The target is a bacterial DUF1573 domain-containing protein, possibly just one domain of it.

Target sequence: MARGKVTHRYPIRNAGTEPISIRKIYTSCMCTTAALVKGGKTSEAYGMPGHTPIPTINVPMNPKEEAFIEVIFDPAAHGPAGVGPIERVVTIENSAGPPLELAFAALVSP

Starting binder: QTLRELIAEAERLAESGDASREELEDIFRRIADAAPGPPDLNDPDGFSASFDTDDAVIVFWMRKRNLRRFRRLFRALARQ

This is the structural model for those sequences.
């Protein structure tokens, strides 16, 4: 089984000319959480809808602002059932249009 | 070598069905290294990739829209 959690920070940016509001952040699986890292602050970690509440957060991203989506994946979350290839998605609902959908593929060894 | 060229090479490796583990890991690393800057919230062409390995877990980070493109290659890696 995998021994530790895997962390990745997706850089994100508003390169446009209008403010964008980040509305919701959530994941496709209880094994995966995502947090917004902006302005030296890290939000609470958001998980899978139906397993944890997913609040509307309405965080502004003004033109040229940068932030990260910090994803934490726990390969051990499903025990032996979590071994093998998986795919997970992190969804960022926002005012710019369709959600931003980040993803990873992982191979978990026994 | 450009990201587009690397992706085309990866697709050929997946199609061949006989790529080694080392070849598959190498192409994922090269794609991750060629990834451009951060994706914009309003720019679907943004691409950020990372390829992490240890004894227990191999992870390739991307945008969901690219997941299908790499699924076959990643499954080939999993069979090794």

Every structure and binding outcome here is a computed estimate, plausible but never measured.

## Variant 1

Q: Binder Ser50, in the first strand, grazes target His8. Met62, in the second, pairs its backbone with target Ala103 and packs against Ala103 and Phe104. Briefly: Ser50→Tyr/Met62→Trp and predicted binding?

A: They impair it greatly, so the starting design remains the incumbent, the best so far. The variant has no reliable modelled pose, leaving its contacts unknown. Either bulky ring might crowd the interface.

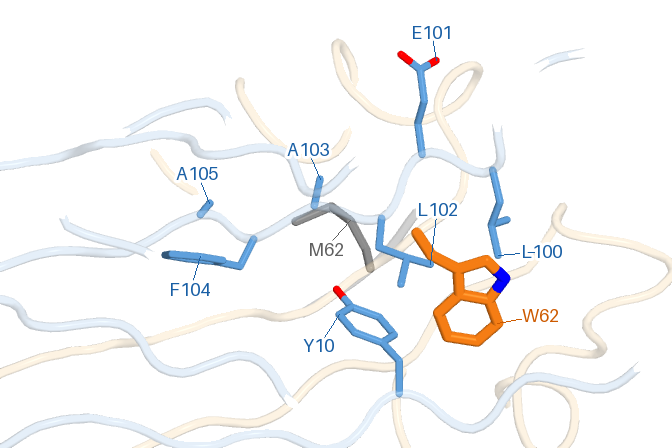
Met62→Trp, laid onto the earlier pose near target Tyr10, Ala103 and Phe104, with the old side chain gray, the new one orange and target residues blue. Here and below, any dashes link polar atoms that lie close in one sampled model; the discussion ignores those that don't recur across predictions.

## Variant 2

Q: Binder Asp52, in the first strand, has no lasting target contact. If Asp52→Glu were the only difference from the incumbent, would predicted binding remain the same?

A: Yes, roughly, and the incumbent stays. Glutamate keeps the charge and only brushes target Val6, Thr7 and His8, probably too lightly to matter.

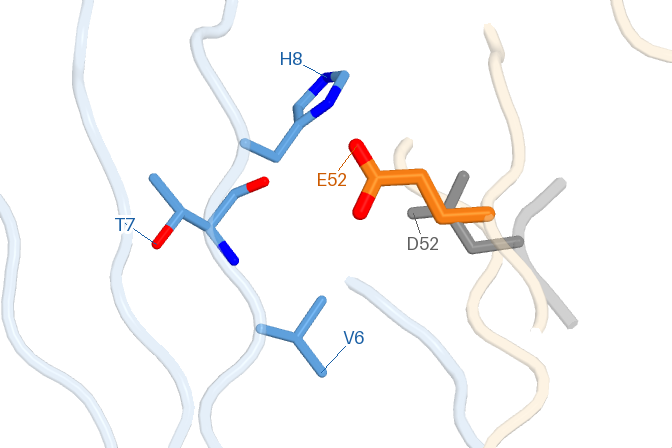
Asp52→Glu beside target Val6, Thr7 and His8.

## Variant 3

Q: Binder loop residue Leu41 lies against target Ile12, Arg13, Ile20, Met61 and Leu100, with a backbone hydrogen bond to Arg13. Phe74, in the third helix, covers target Ala105, Ala106 and Leu107. How do Leu41→Phe/Phe74→Tyr affect the computed thermodynamic favourability of binding?

A: It goes down, and both are dropped. Phe41 reaches more of the target's hydrophobic patch but loses the backbone bond. Tyr74 hydrogen-bonds to target Glu87 while leaving Ala106 and Leu107. Either trade could be responsible.

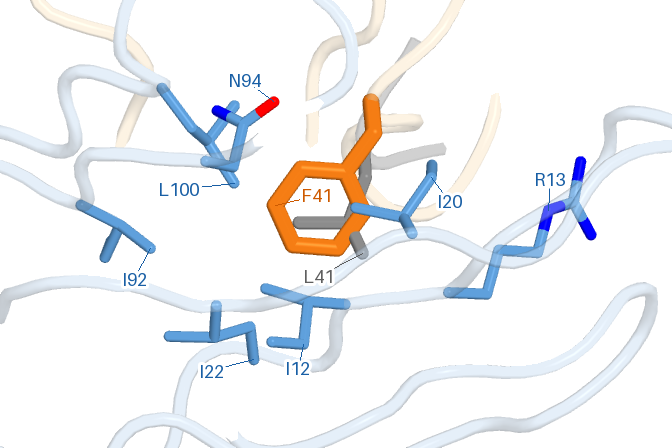
Leu41→Phe among target Ile12, Arg13, Ile20, Ile22 and Leu100.

## Variant 4

Q: Binder loop residue Pro39 makes a backbone hydrogen bond with target Arg13, while Asp54, in the first strand, has no steady partner. Briefly: Pro39→Val/Asp54→His and expected binding?

A: They improve it greatly, making this the incumbent. Val39 packs against target Tyr10 and Leu100 and adds a backbone bond to Pro11, plausibly because valine has the amide hydrogen that proline lacks. His54 meets target Val6, so either mutation may contribute.

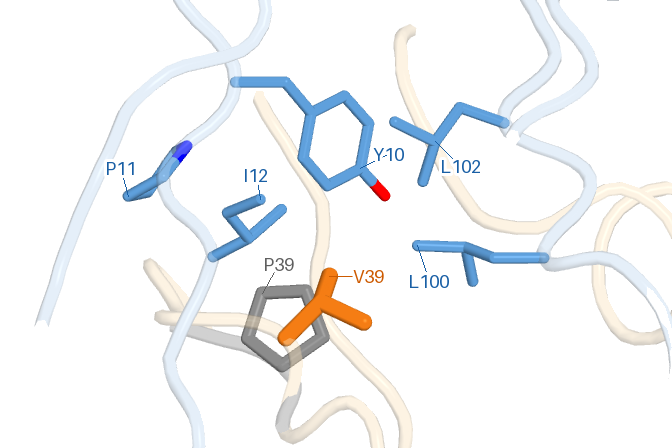
Pro39→Val near target Tyr10, Pro11 and Leu100.

## Variant 5

Q: Binder loop residue Pro38 rests on target Pro11, Ile12 and Arg13. With Pro38→Ile as the only change, would modelled binding hold steady?

A: No, it would fall sharply, and the incumbent stays. Ile38 keeps those contacts and adds target Glu66, while binder Asp55 gains a salt bridge to target Arg3. The contacts do not explain the loss.

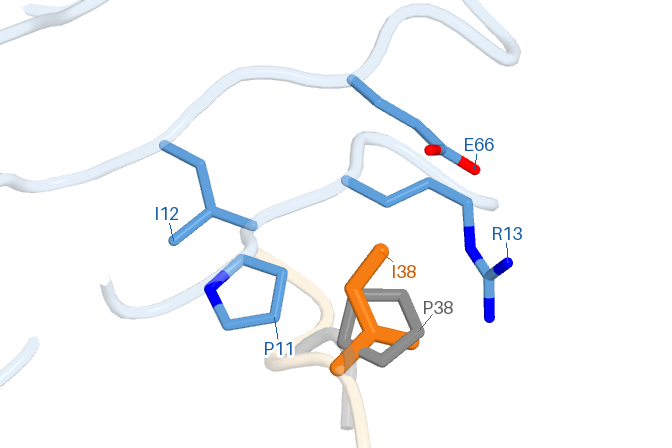
Pro38→Ile beside target Pro11, Ile12, Arg13 and Glu66.

## Variant 6

Q: Binder Thr53, in the first strand, makes no consistent target contact. How does Thr53→Ser affect the predicted favourability of binding?

A: It goes up, and Ser53 is carried forward. Serine also stays clear of the target, but binder Met62 gains target Ala105 and binder Leu67 regains target Ala103, while a few contacts elsewhere lapse. Removing a methyl group may help indirectly, by letting the binder settle differently.

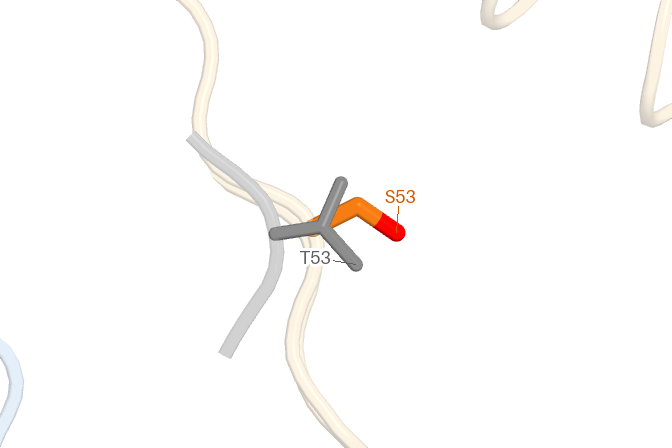
Thr53→Ser, with no target residue close enough to draw.

## Variant 7

Q: In the binder's third helix, Lys64 packs against target Val89 and Glu101, holding the latter by a salt bridge and a backbone bond. Phe74 covers target Ala105 through Leu107. Briefly: Lys64→Ser/Phe74→Ala and computed binding?

A: They impair it severely, and neither is kept. Ser64 hydrogen-bonds to target Glu101 but loses the salt bridge and Val89, and Ala74 hardly reaches target Ala105. Backbone bonds to target Leu107 and Ser109 also vanish. Both side chains are probably too short to replace what was removed.

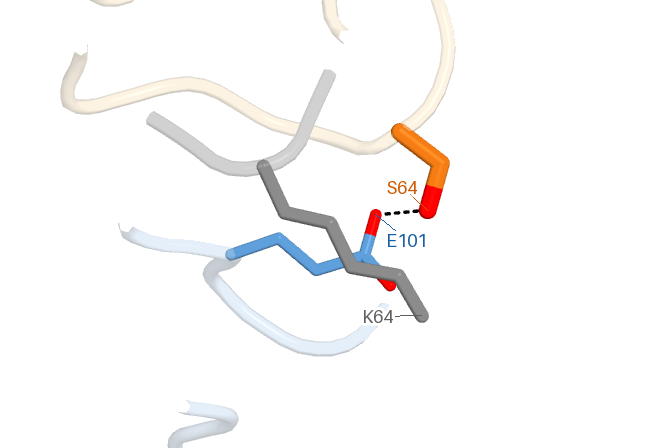
Lys64→Ser near target Glu101, with the old binder laid onto the new pose.

## Variant 8

Q: Binder Leu41 now sits against target Arg13, Ile20, Ile22 and Met61, backbone-bonded to Arg13. If Leu41→Glu were the only difference, would predicted binding remain the same?

A: No, it would decrease greatly, so leucine stays. Glu41 loses all those contacts and merely skims target Leu100. Burying a carboxylate among hydrophobic side chains is costly, which likely drives it out.

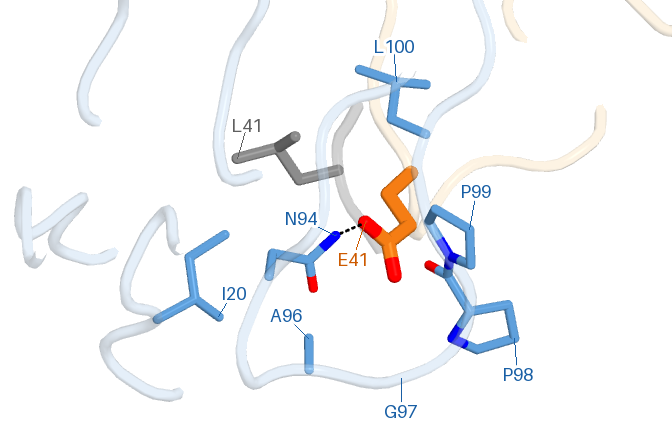
Leu41→Glu near target Ile20, Asn94 and Leu100.

## Variant 9

Q: Binder Pro38 rests on target Pro11 through Arg13. Ala56, in the loop before the second strand, touches target Ala2 and pairs its backbone with Ser109. What do Pro38→Ile/Ala56→Asp do to the modelled favourability of binding?

A: It goes up, and both join the incumbent. Ile38 again reaches target Glu66. Asp56 adds target Met1 and another hydrogen bond to Ser109, and binder Asn42 bonds to the backbone of target Ala15 and Gly16. Since Ile38 alone fared badly, Asp56 may supply the gain, but Ser53 has also arrived since then, so the credit is uncertain.

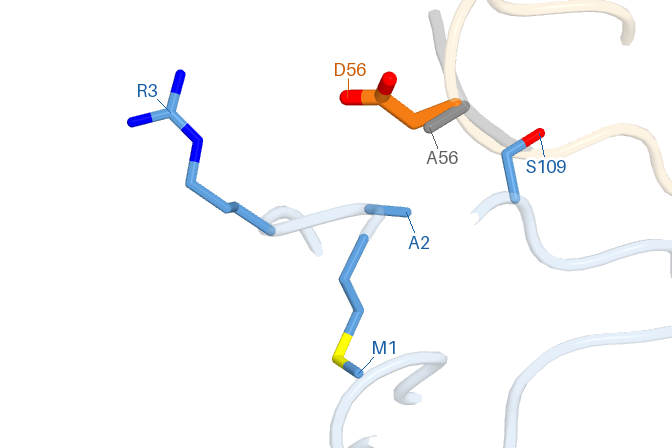
Ala56→Asp beside target Met1, Ala2, Arg3 and Ser109.

## Variant 10

Q: Binder Ala78, late in the third helix, touches target Pro85 and Leu107. Briefly: Ala78→Met and expected binding?

A: It impairs it greatly and is discarded. Met78 finds no new partners, and binder Leu67 loses target Ala103. The longer side chain may prop the helix away from a surface that alanine already fits.

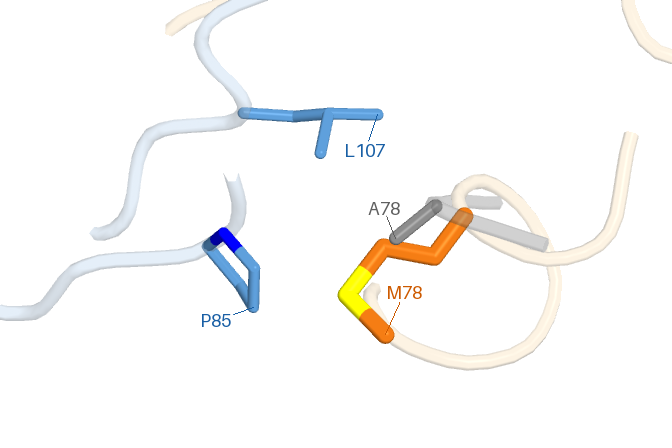
Ala78→Met against target Pro85 and Leu107.

## Variant 11

Q: Binder loop residue Asp55 grazes target Ser109, and Phe60, in the second strand, pairs its backbone with target Ala105. Given only Asp55→Ser/Phe60→Met, would computed binding stay the same?

A: No, it would decrease, and the incumbent stands. Both positions keep their contacts, but binder Met62 loses its packing against target Phe104 and Ala105. Phe60 may brace the strand from within the binder, though Ser55 could equally be the cause.

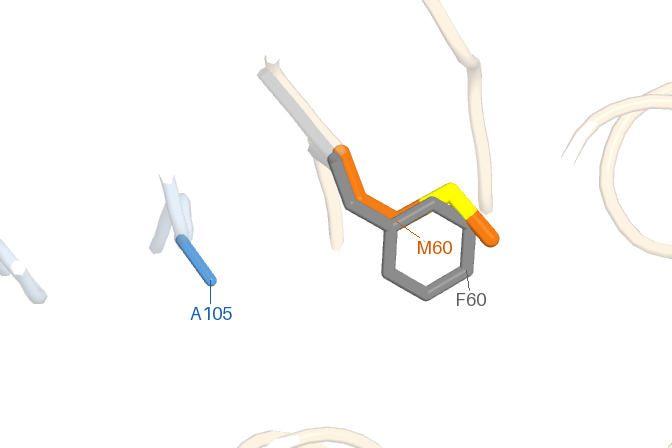
Phe60→Met beside target Ala105.

## Variant 12

Q: Binder Val59, in the second strand, nestles against target Val6, Phe104 and Ala106. How is the predicted thermodynamic favourability of binding affected by Val59→Gly?

A: It goes down steeply, so valine stays. Gly59 makes only faint contact with target Ala105 and Ala106, and binder Trp61 loses target Val6. Glycine probably leaves a hydrophobic gap and loosens the strand.

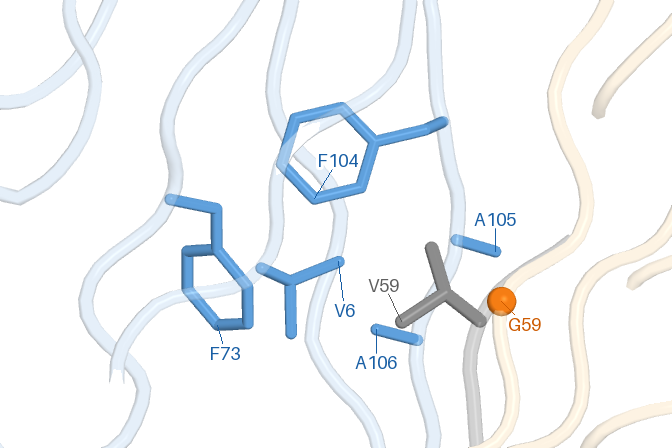
Val59→Gly near target Val6, Phe104 and Ala106.

## Variant 13

Q: Binder Lys64 lies along target Val89 and forms a salt bridge with Glu101. Briefly: Lys64→Tyr and modelled binding?

A: It impairs it greatly, and lysine is retained. Tyr64 keeps the packing and backbone bond, even adding target Ala103, but cannot form the salt bridge. As with serine, the missing positive charge is a likely cause.

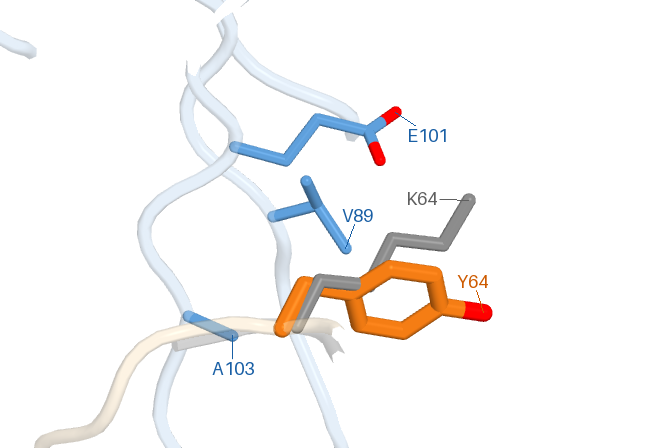
Lys64→Tyr beside target Val89, Glu101 and Ala103.

## Variant 14

Q: Binder Ile38 touches target Pro11 through Arg13 and Glu66. Met62 packs along target Ala103 through Ala105, its backbone bonded to Tyr10 and Ala103. If Ile38→Val/Met62→Tyr were the only differences, would predicted binding be unchanged?

A: No, it would drop substantially, and neither is adopted. Val38 loses target Arg13 and Glu66, while Tyr62 keeps its backbone bonds but loses target Ala105. A ring may fit here less well than flexible methionine, although neither ring was tested alone.

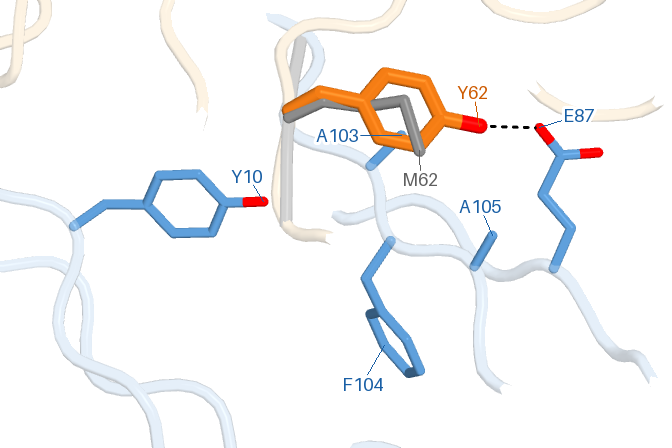
Met62→Tyr near target Tyr10, Ala103, Phe104 and Ala105.

## Variant 15

Q: Binder Asp56 touches target Met1 and Ala2 and hydrogen-bonds to Ser109, while Lys64 pairs its charge with target Glu101. How do Asp56→Asn/Lys64→Met affect the expected favourability of binding?

A: It goes far down, leaving the incumbent in place. Asn56 trades one bond to target Ser109 for one to the backbone of Met1. Met64 preserves lysine's packing without its salt bridge. This fits a need for charge at 64, though Asn56 may share the cost.

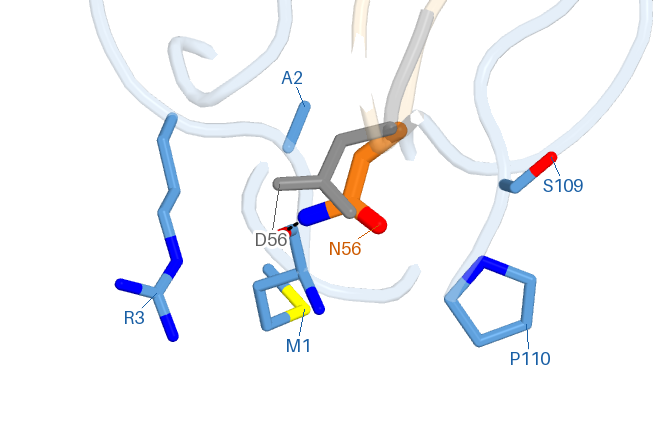
Asp56→Asn beside target Met1, Ala2 and Ser109.

## Variant 16

Q: Binder Leu41 fills the patch formed by target Arg13, Ile20, Ile22 and Met61. Briefly: Leu41→Tyr and computed binding?

A: It impairs it, and leucine stays. Tyr41 keeps the backbone bond to target Arg13 and still touches Ile20, but exchanges its other packing for Asn94 and Leu100. The ring seems unable to sit where leucine does.

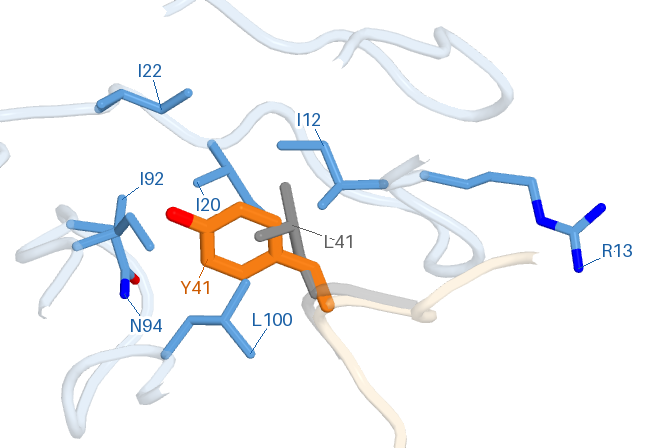
Leu41→Tyr among target Arg13, Ile20, Asn94 and Leu100.

## Variant 17

Q: Binder Val39 packs against target Ile12 and Leu100, backbone-bonded to Pro11 and Arg13. Arg75, in the third helix, has no stable target contact. With only Val39→Ile/Arg75→Lys, would modelled binding remain the same?

A: Yes, approximately, so the incumbent stays. Ile39 preserves valine's contacts and adds target Tyr10, while Lys75 stays out of the interface. Both mutations conserve the chemistry, which probably explains the tolerance.

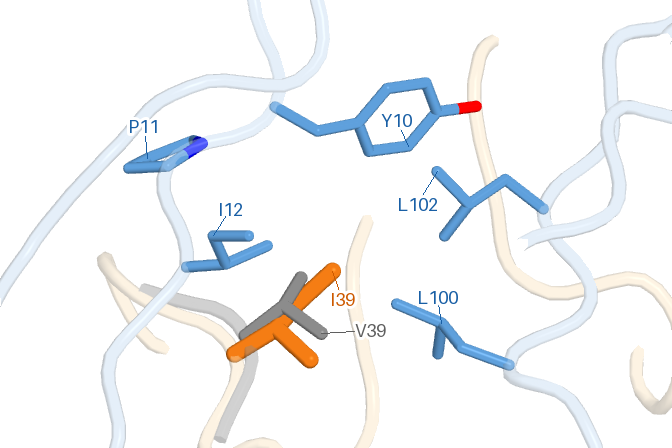
Val39→Ile near target Tyr10, Pro11, Ile12 and Leu100.

## Variant 18

Q: Binder Leu41 contacts target Arg13, Ile20, Ile22 and Met61, and Met62 lies along target Ala103 through Ala105. How do Leu41→Ile/Met62→Lys affect the predicted favourability of binding?

A: It goes down sharply, and both are dropped. Ile41 swaps target Ile22 for Ile12 and Asn94. Lys62 keeps its backbone bonds but loses all its packing. A charge likely suits that nonpolar surface poorly, though isoleucine's different branching may also hurt.

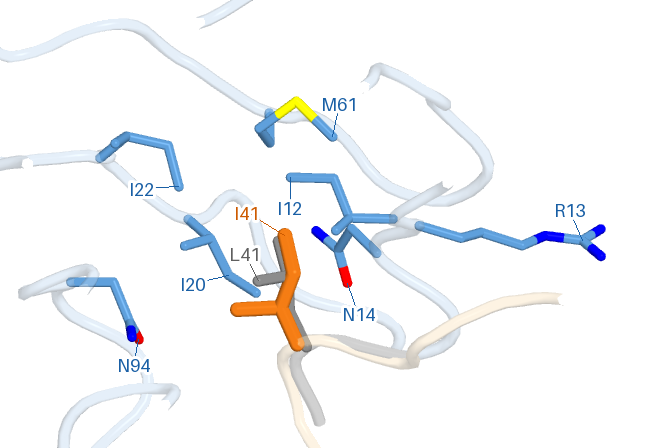
Leu41→Ile among target Ile12, Arg13, Ile20, Ile22 and Met61.

## Variant 19

Q: Binder Val59 packs against target Val6, Phe104 and Ala106. Briefly: Val59→Thr and expected binding?

A: It impairs it, so valine stays. Thr59 retains only target Ala106, and binder Met62 loses its packing too. Threonine nearly matches valine's shape, so its polar hydroxyl is the likely problem in this hydrophobic spot.

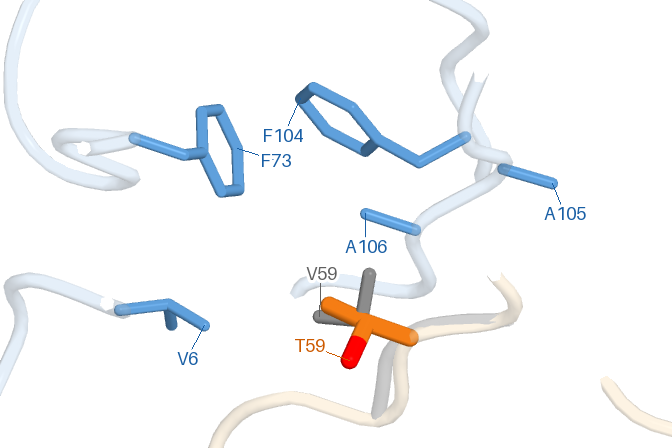
Val59→Thr near target Val6, Phe104 and Ala106.

## The final design

Variant 9 is the best overall, carrying Pro38→Ile/Pro39→Val/Thr53→Ser/Asp54→His/Ala56→Asp. Its modelled interface is confident, and it is predicted to bind far better than the starting design.

Final binder: QTLRELIAEAERLAESGDASREELEDIFRRIADAAPGIVDLNDPDGFSASFDSHDDVIVFWMRKRNLRRFRRLFRALARQ

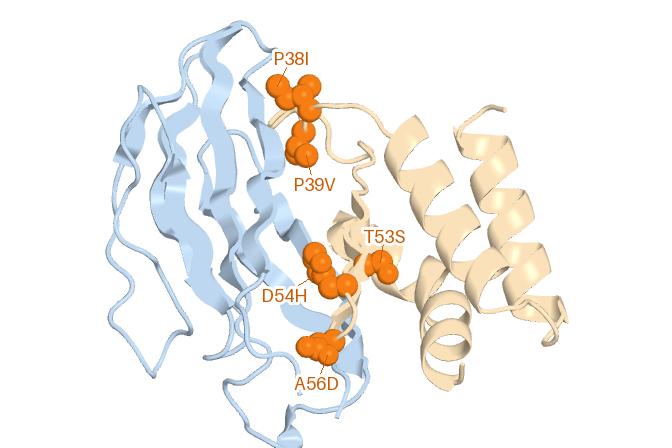
The final complex, with the target pale blue, the binder pale orange and side chains that differ from the start as orange spheres.

## What this target wants

The predictions favor a binder that pairs backbones with two stretches of the target: binder residues 56 to 64 along target Glu101 to Ser109, and binder loop residues 39 and 41 along target Pro11 to Arg13.

On the strand, they favor nonpolar valine at binder position 59 over glycine or threonine. Methionine at 62 looks preferable to a ring or a charge, though it was only changed alongside other mutations. Binder Trp61 packs broadly against target Val6, His8, Tyr10, Val71 and Phe104, but was never varied.

In the loop, they favor valine or isoleucine at binder position 39, offering a backbone donor and hydrophobic packing, and leucine at 41, where a charge or a ring is best avoided. Binder Ile38 is supported only together with Ser53 and Asp56.

On the helix, they favor lysine at binder position 64 opposite target Glu101, small alanine at 78, and probably phenylalanine at 74. Extra contacts alone do not ensure better predicted binding, especially when they cost a backbone bond, a salt bridge or a snug hydrophobic fit.